# Minibinder design against a DUF4156 domain-containing protein

The target was a DUF4156 domain-containing protein from Gammaproteobacteria, possibly a single domain of it. Its site consisted mostly of β-strands, mixing hydrophobic and polar side chains, plus a proline-rich loop.

Target sequence: MKFLLVLILILLTGCASRTPDPSPNAIFGKPPHLWSGQKMLTQSPEACARKGVEVLKSLSFIGVVKNGNYVYGTLLANRAAVKCIPNGSDTFVYAAVAGPDVKQVERLRNEIVWRL

Starting 72-residue minibinder: EITFEEAEKIMEEYFDKYGFDEYERKNFYDLFNYIKKLSDKNNKKEDKKYYERIAFSIFIDMLYMYFPFALQ

Backbone model:
Amino acid sequence: MKFLLVLILILLTGCASRTPDPSPNAIFGKPPHLWSGQKMLTQSPEACARKGVEVLKSLSFIGVVKNGNYVYGTLLANRAAVKCIPNGSDTFVYAAVAGPDVKQVERLRNEIVWRL
Amino acid sequence: EITFEEAEKIMEEYFDKYGFDEYERKNFYDLFNYIKKLSDKNNKKEDKKYYERIAFSIFIDMLYMYFPFALQ
């Protein structure tokens, strides 16, 4: 009986899979502060991405993940992303920070770009 | 597949729809215009399309940073 109810609930939630509250077009709040910066590096895109991991960790970001040449992590309510893009023999890197406090977002963006 | 002009138009529509402020728009435009400058330094036709794809992909990446906050 218990397993049958759980299976029915799983199937019902599976069919609806997600709550209807977040729709693709339903953005109701103000966006977070989102600041970006960029740099041109002579390192390879792979070396750039490894550096991005080191930079985020050095700034106490947690949950730092490297997925190819894309690196991201979290510091309190702030999110950061670093992406390393081939540009001939150089690497174009950009960083973005999103968060609720504009001064912190600006500071973190500047620190990330500085250390890359 | 998408040109700088088409990407810029899409960016403007999203900024208006989601109420991006002046500083947030400036941060998007500074990066987008930097990519346009890189493209202008490369006169090859193939390099222009590469940079156009980069510019649009960066816009999508930055929206992804925005949407998770707005949905939480």

The binder's helix 2 initially lay against target L34, W35, Q38, M40, F92 and Y94, while helix 3 ran from target N87 past K83 to P31. All structures and binding effects here were computed, so experiments might show something different. Each round changed the best design so far, called the template.

## 1. E13Y and A70D

With E13Y and A70D in place, predicted binding rose. Neither position, in helix 1 and the C-terminal tail respectively, steadily touched the target before or after. The binder shifted, gaining hydrogen bonds from N27 to the target L34 backbone and from its M65 backbone to target R79. These may have helped, but neither change could be singled out. This became the template.

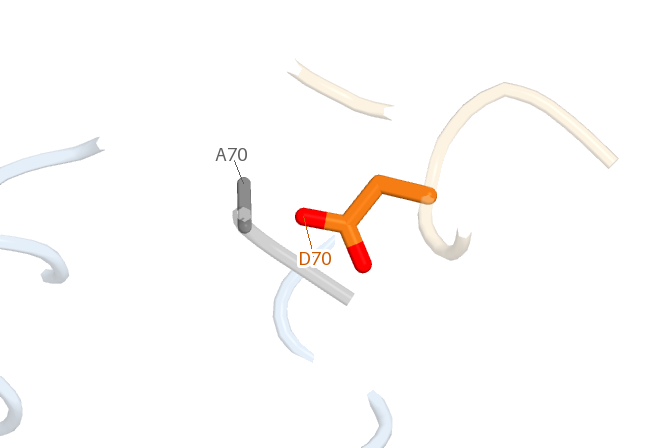
A70D, with the old binder overlaid on the new pose and no target residue near enough to draw; close-ups show old side chains gray, new ones orange and target residues blue. Throughout, dashed lines are the polar contacts of just the one model drawn; the discussion ignores those that don't recur across predictions.

## 2. N27S and Y50R

Modeling suggested that, upon N27S and Y50R, the binder lost much of its affinity. N27 in helix 2 had hydrogen-bonded to target L34 and S36, and Y50 in helix 3 to the target P86 backbone. The variant could not be placed reliably, leaving the cause unclear, and was dropped.

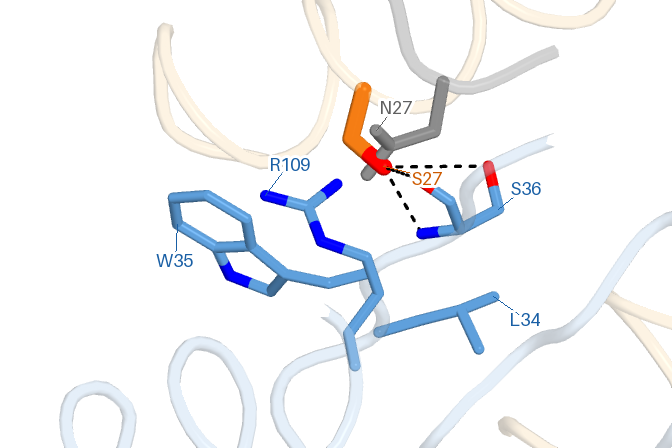
N27S with target L34, W35, S36 and R109.

## 3. I60M

The I60M variant was predicted to perform worse than the template. Neither side chain at this helix 3 position made steady target contact. The binder moved, losing the M65 backbone bond to target R79 while D70 gained a salt bridge to it. That exchange did not clearly explain the decline. I60 stayed.

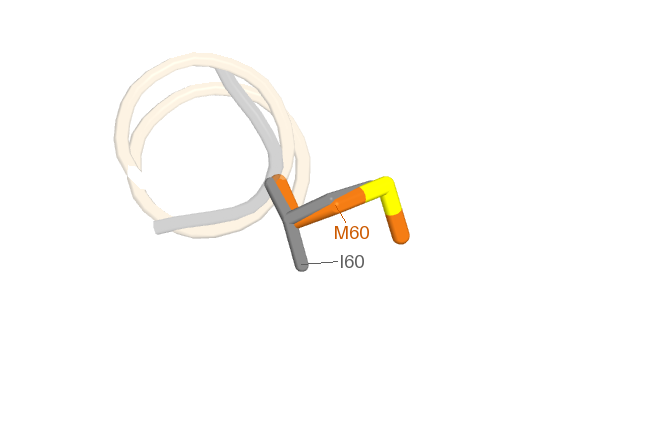
I60M, with no target residue near enough to draw.

## 4. M62L and Y66M

Once M62L and Y66M were made, the binder was expected to grip more tightly than the template. In helix 3, position 62 kept target L34 but left S36, while position 66 kept target P31 and L34 but left P32. The new side chains may have fitted this hydrophobic patch better as the pose shifted. Both were kept.

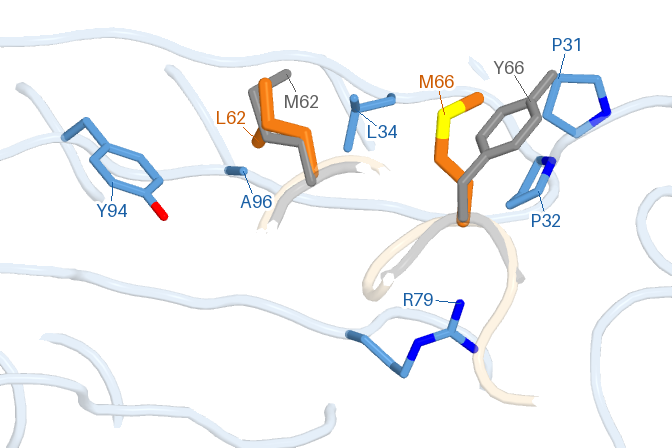
M62L and Y66M near target P31, P32 and L34, with the old binder overlaid.

## 5. Y50H and M66Y

Introducing Y50H and M66Y lowered predicted affinity. H50 preserved the hydrogen bond to the target P86 backbone, and Y66 added target P24 and P32, but binder F28 lost target L34. Extra loop contact may have come at the expense of strand packing. Neither change was kept.

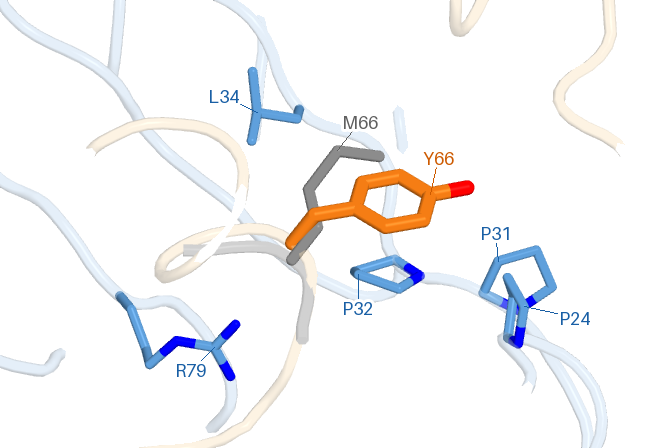
M66Y with target P24, P31, P32 and L34.

## 6. F20M, D61V and D70E

Given F20M, D61V and D70E, the binder was predicted to bind far worse. Its loop residue F20 had rested on target P31, D61 in helix 3 had bonded to target K83 and Y94, and D70 had lacked a steady partner. Valine cannot make those polar bonds, but three changes and no trustworthy pose left the cause unresolved. The template stood.

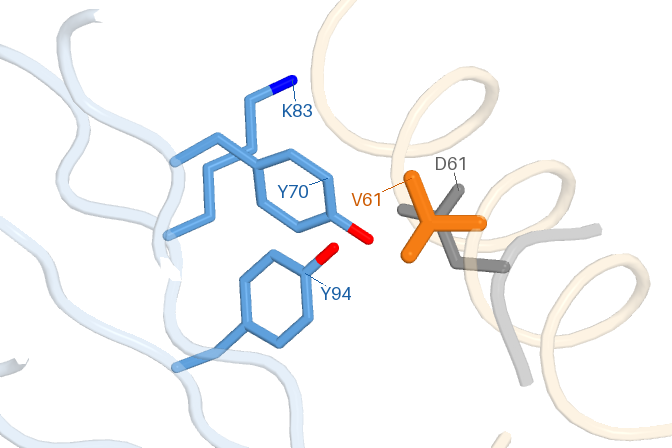
D61V with target Y70, K83 and Y94.

## 7. M65F

With M65F in place, computed binding fell. M65 in helix 3 had covered a largely hydrophobic patch around target A80, A81, A96 and V97. Phenylalanine kept those contacts, adding target A98 and a backbone hydrogen bond to R79. The contacts therefore did not explain the loss; perhaps the rigid ring seated the helix less well. M65 stayed.

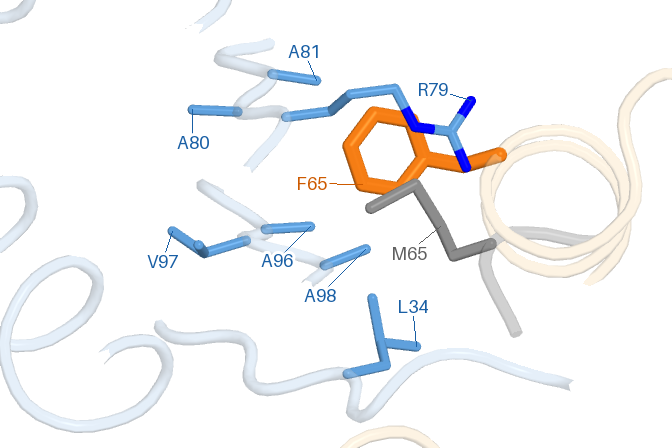
M65F with target R79, A81, A96 and A98.

## 8. E1F, M65G and D70S

Modeling suggested that E1F, M65G and D70S together cost the binder much of its affinity. No reliable pose emerged. Binder E1 had touched target M1, and D70 nothing steadily. Glycine removed the side chain covering the target's alanine patch and may have destabilized helix 3, though its effect was not isolated. All were discarded.

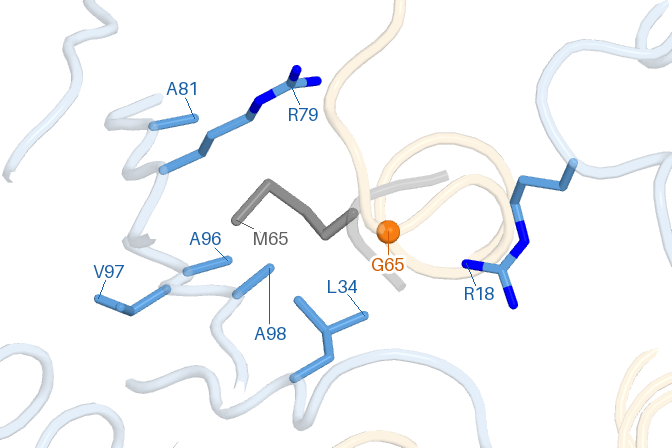
M65G with target R79, A81, A96 and V97.

## 9. N27S

The N27S variant was predicted to outperform the template. The shorter serine kept the existing hydrogen bonds, added one to the target S36 backbone and nestled against target L34 and W35. Binder Y23 and Y34 also reached target W35 and M40, respectively, suggesting that helix 2 sat closer. S27 was kept. This cast suspicion on Y50R in round 2, although that template differed.

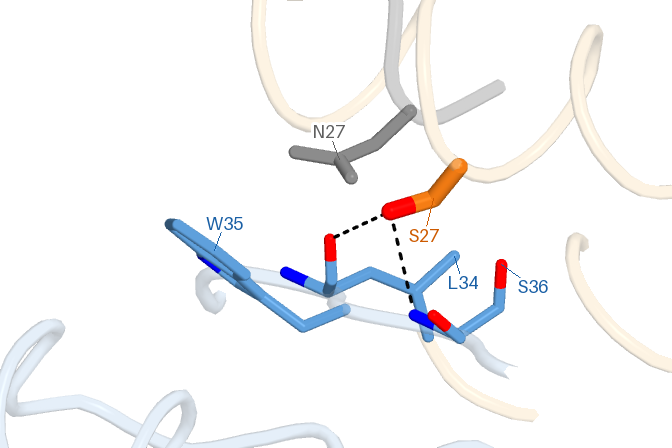
N27S with target L34, W35 and S36.

## 10. D21E, D61E and D70F

Once D21E, D61E and D70F were made, the modeled grip was looser than the template's. Loop position 21 lost a glancing contact with target H33, and position 70 remained unengaged. E61 kept the bonds to target K83 and Y94, but the binder shifted and S27 no longer packed against target L34. Glutamate's extra length was one possible cause. The template stood.

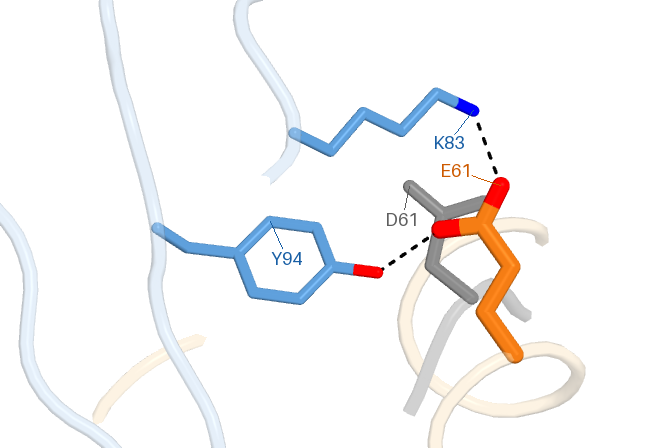
D61E with target K83 and Y94.

## 11. M65L

Introducing M65L raised predicted affinity. Leucine retained methionine's contacts on the target's alanine patch and added target Y72, while the binder backbone at 65 and 66 gained hydrogen bonds to target R79. A compact, branched side chain apparently suited this surface better than flexible methionine or bulky phenylalanine. L65 joined the template.

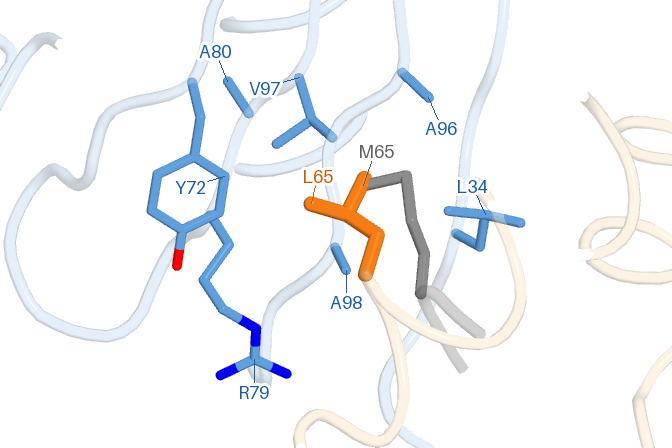
M65L with target Y72, R79, A96 and A98.

## 12. D21G, Y34T and F56Y

Given D21G, Y34T and F56Y, the binder was expected to bind better. In helix 2, T34 gave up target M40 but stayed against Q38 and F92, adding a hydrogen bond to Q38. G21 lost the faint contact with target H33, and position 56 in helix 3 remained unengaged. Binder E24 and D30 gained hydrogen bonds to target L34 and Q38, respectively. Helix 2 may have settled more snugly, though no single change could be credited. All were kept.

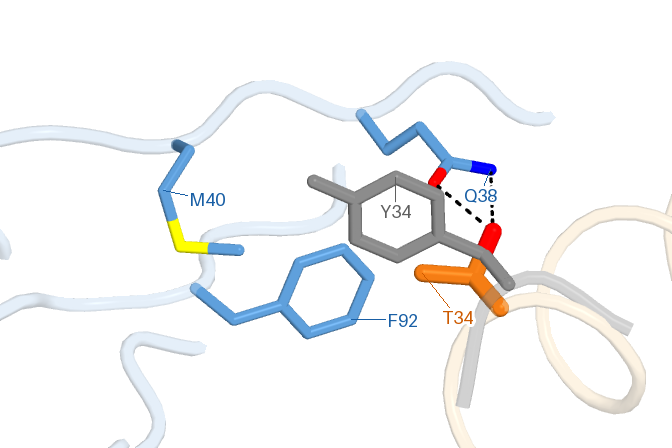
Y34T with target Q38, M40 and F92.

## 13. E6Q and T34Y

With E6Q and T34Y in place, predicted binding stayed about level. Position 6 in helix 1 had no steady partner either way. Y34 regained target M40, while the hydrogen bonds from binder positions 30 and 34 to target Q38 disappeared, plausibly an even trade. The template was unchanged.

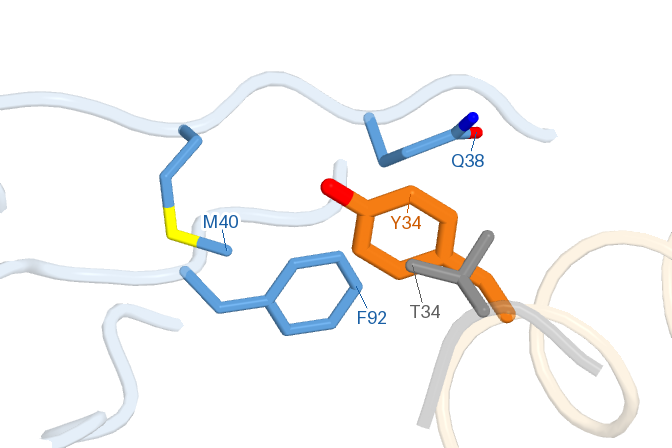
T34Y with target Q38, M40 and F92.

## 14. L65A and F67A

Modeling suggested that, upon L65A and F67A, the binder lost affinity. A65 only grazed target R79 and A98. In the tail, A67 gave up phenylalanine's packing against target P31 and P32, although its backbone bonded to target R79. Reduced hydrophobic coverage probably explained the decline, and both changes were dropped.

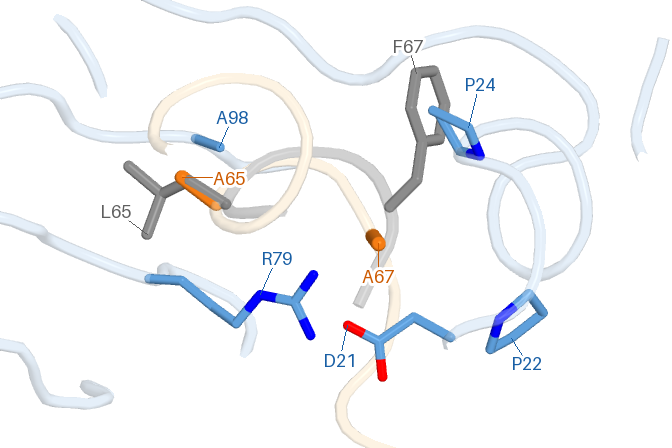
L65A and F67A near target P24, R79 and A98, with the old binder overlaid.

## 15. G19M and D61R

The G19M and D61R variant was predicted to perform on par with the template. Loop position 19 brushed target P31 either way. R61 kept contact with target Y70, but lost the bonds to target K83 and Y94 and put a positive charge near that lysine. The contacts did not explain this tolerance, which suggested that the salt bridge was dispensable here. Neither change was kept.

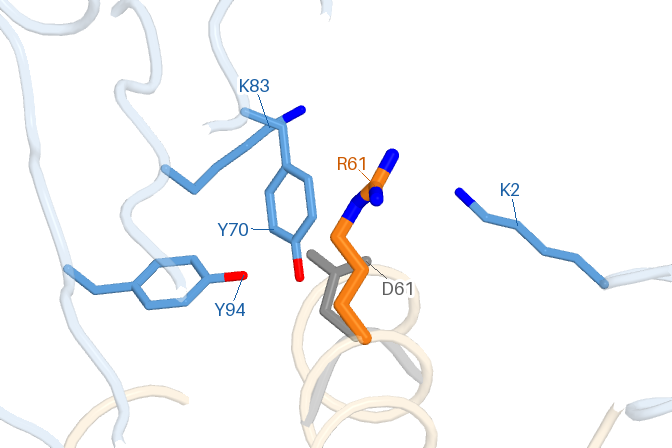
D61R near target Y70, K83 and Y94, with the old binder overlaid.

## 16. T34Y and I60M

Once T34Y and I60M were made, the binder was expected to hold about as tightly as the template. Y34 again traded hydrogen bonding with target Q38 for packing against M40. Position 60 stayed off the interface, while binder S57 gained a hydrogen bond to target K83. The template stood.

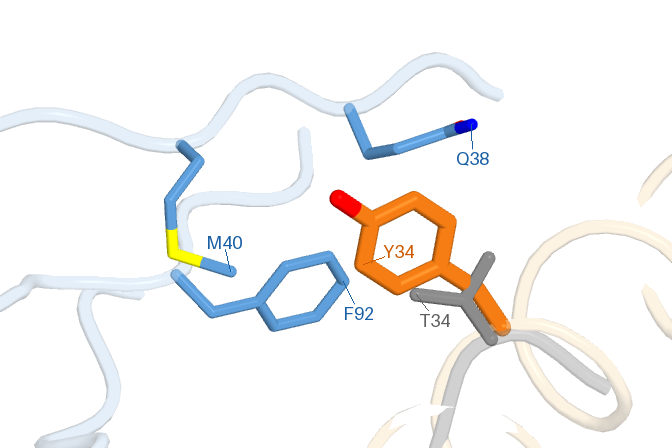
T34Y beside target Q38, M40 and F92.

## 17. I58W

Introducing I58W sharply lowered predicted affinity. I58 in helix 3 had spanned target I85 and Y94, whereas tryptophan touched only Y94. Binder S27, D30 and I35 also lost contacts, suggesting that the large ring disturbed the seating of helix 2. I58 stayed.

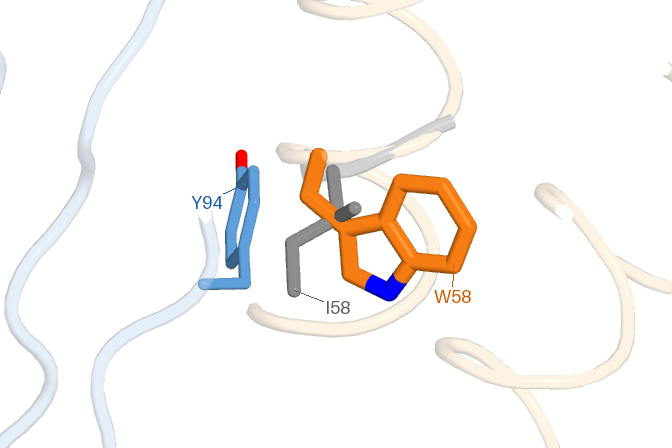
I58W with target Y94.

## The final design

The best design came from round 12 and carried E13Y, D21G, N27S, Y34T, F56Y, M62L, M65L, Y66M and A70D. It was predicted to bind far better than the start, with a confidently modeled interface.

Final sequence: EITFEEAEKIMEYYFDKYGFGEYERKSFYDLFNTIKKLSDKNNKKEDKKYYERIAYSIFIDLLYLMFPFDLQ

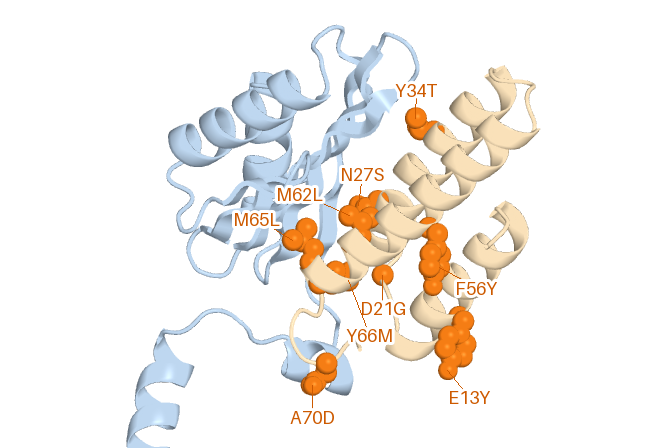
The final complex, with the target pale blue, the binder pale orange and side chains that differ from the start as orange spheres.

## What this target wants

The predictions favored medium-sized aliphatic side chains along binder helix 3: leucine at 65 over the target's alanine patch, isoleucine at 58 against target I85 and Y94, and L62 with M66, adopted as a pair, around target L34. On helix 2, they favored a small polar serine at 27, bonding to the target's strand backbone. Threonine and tyrosine both served at binder position 34, and the salt bridge from 61 appeared optional.

They disfavored large aromatics at binder positions 58 and 65. Combined changes also argued, less directly, against very small residues at 65, trimming F67 or replacing Y50.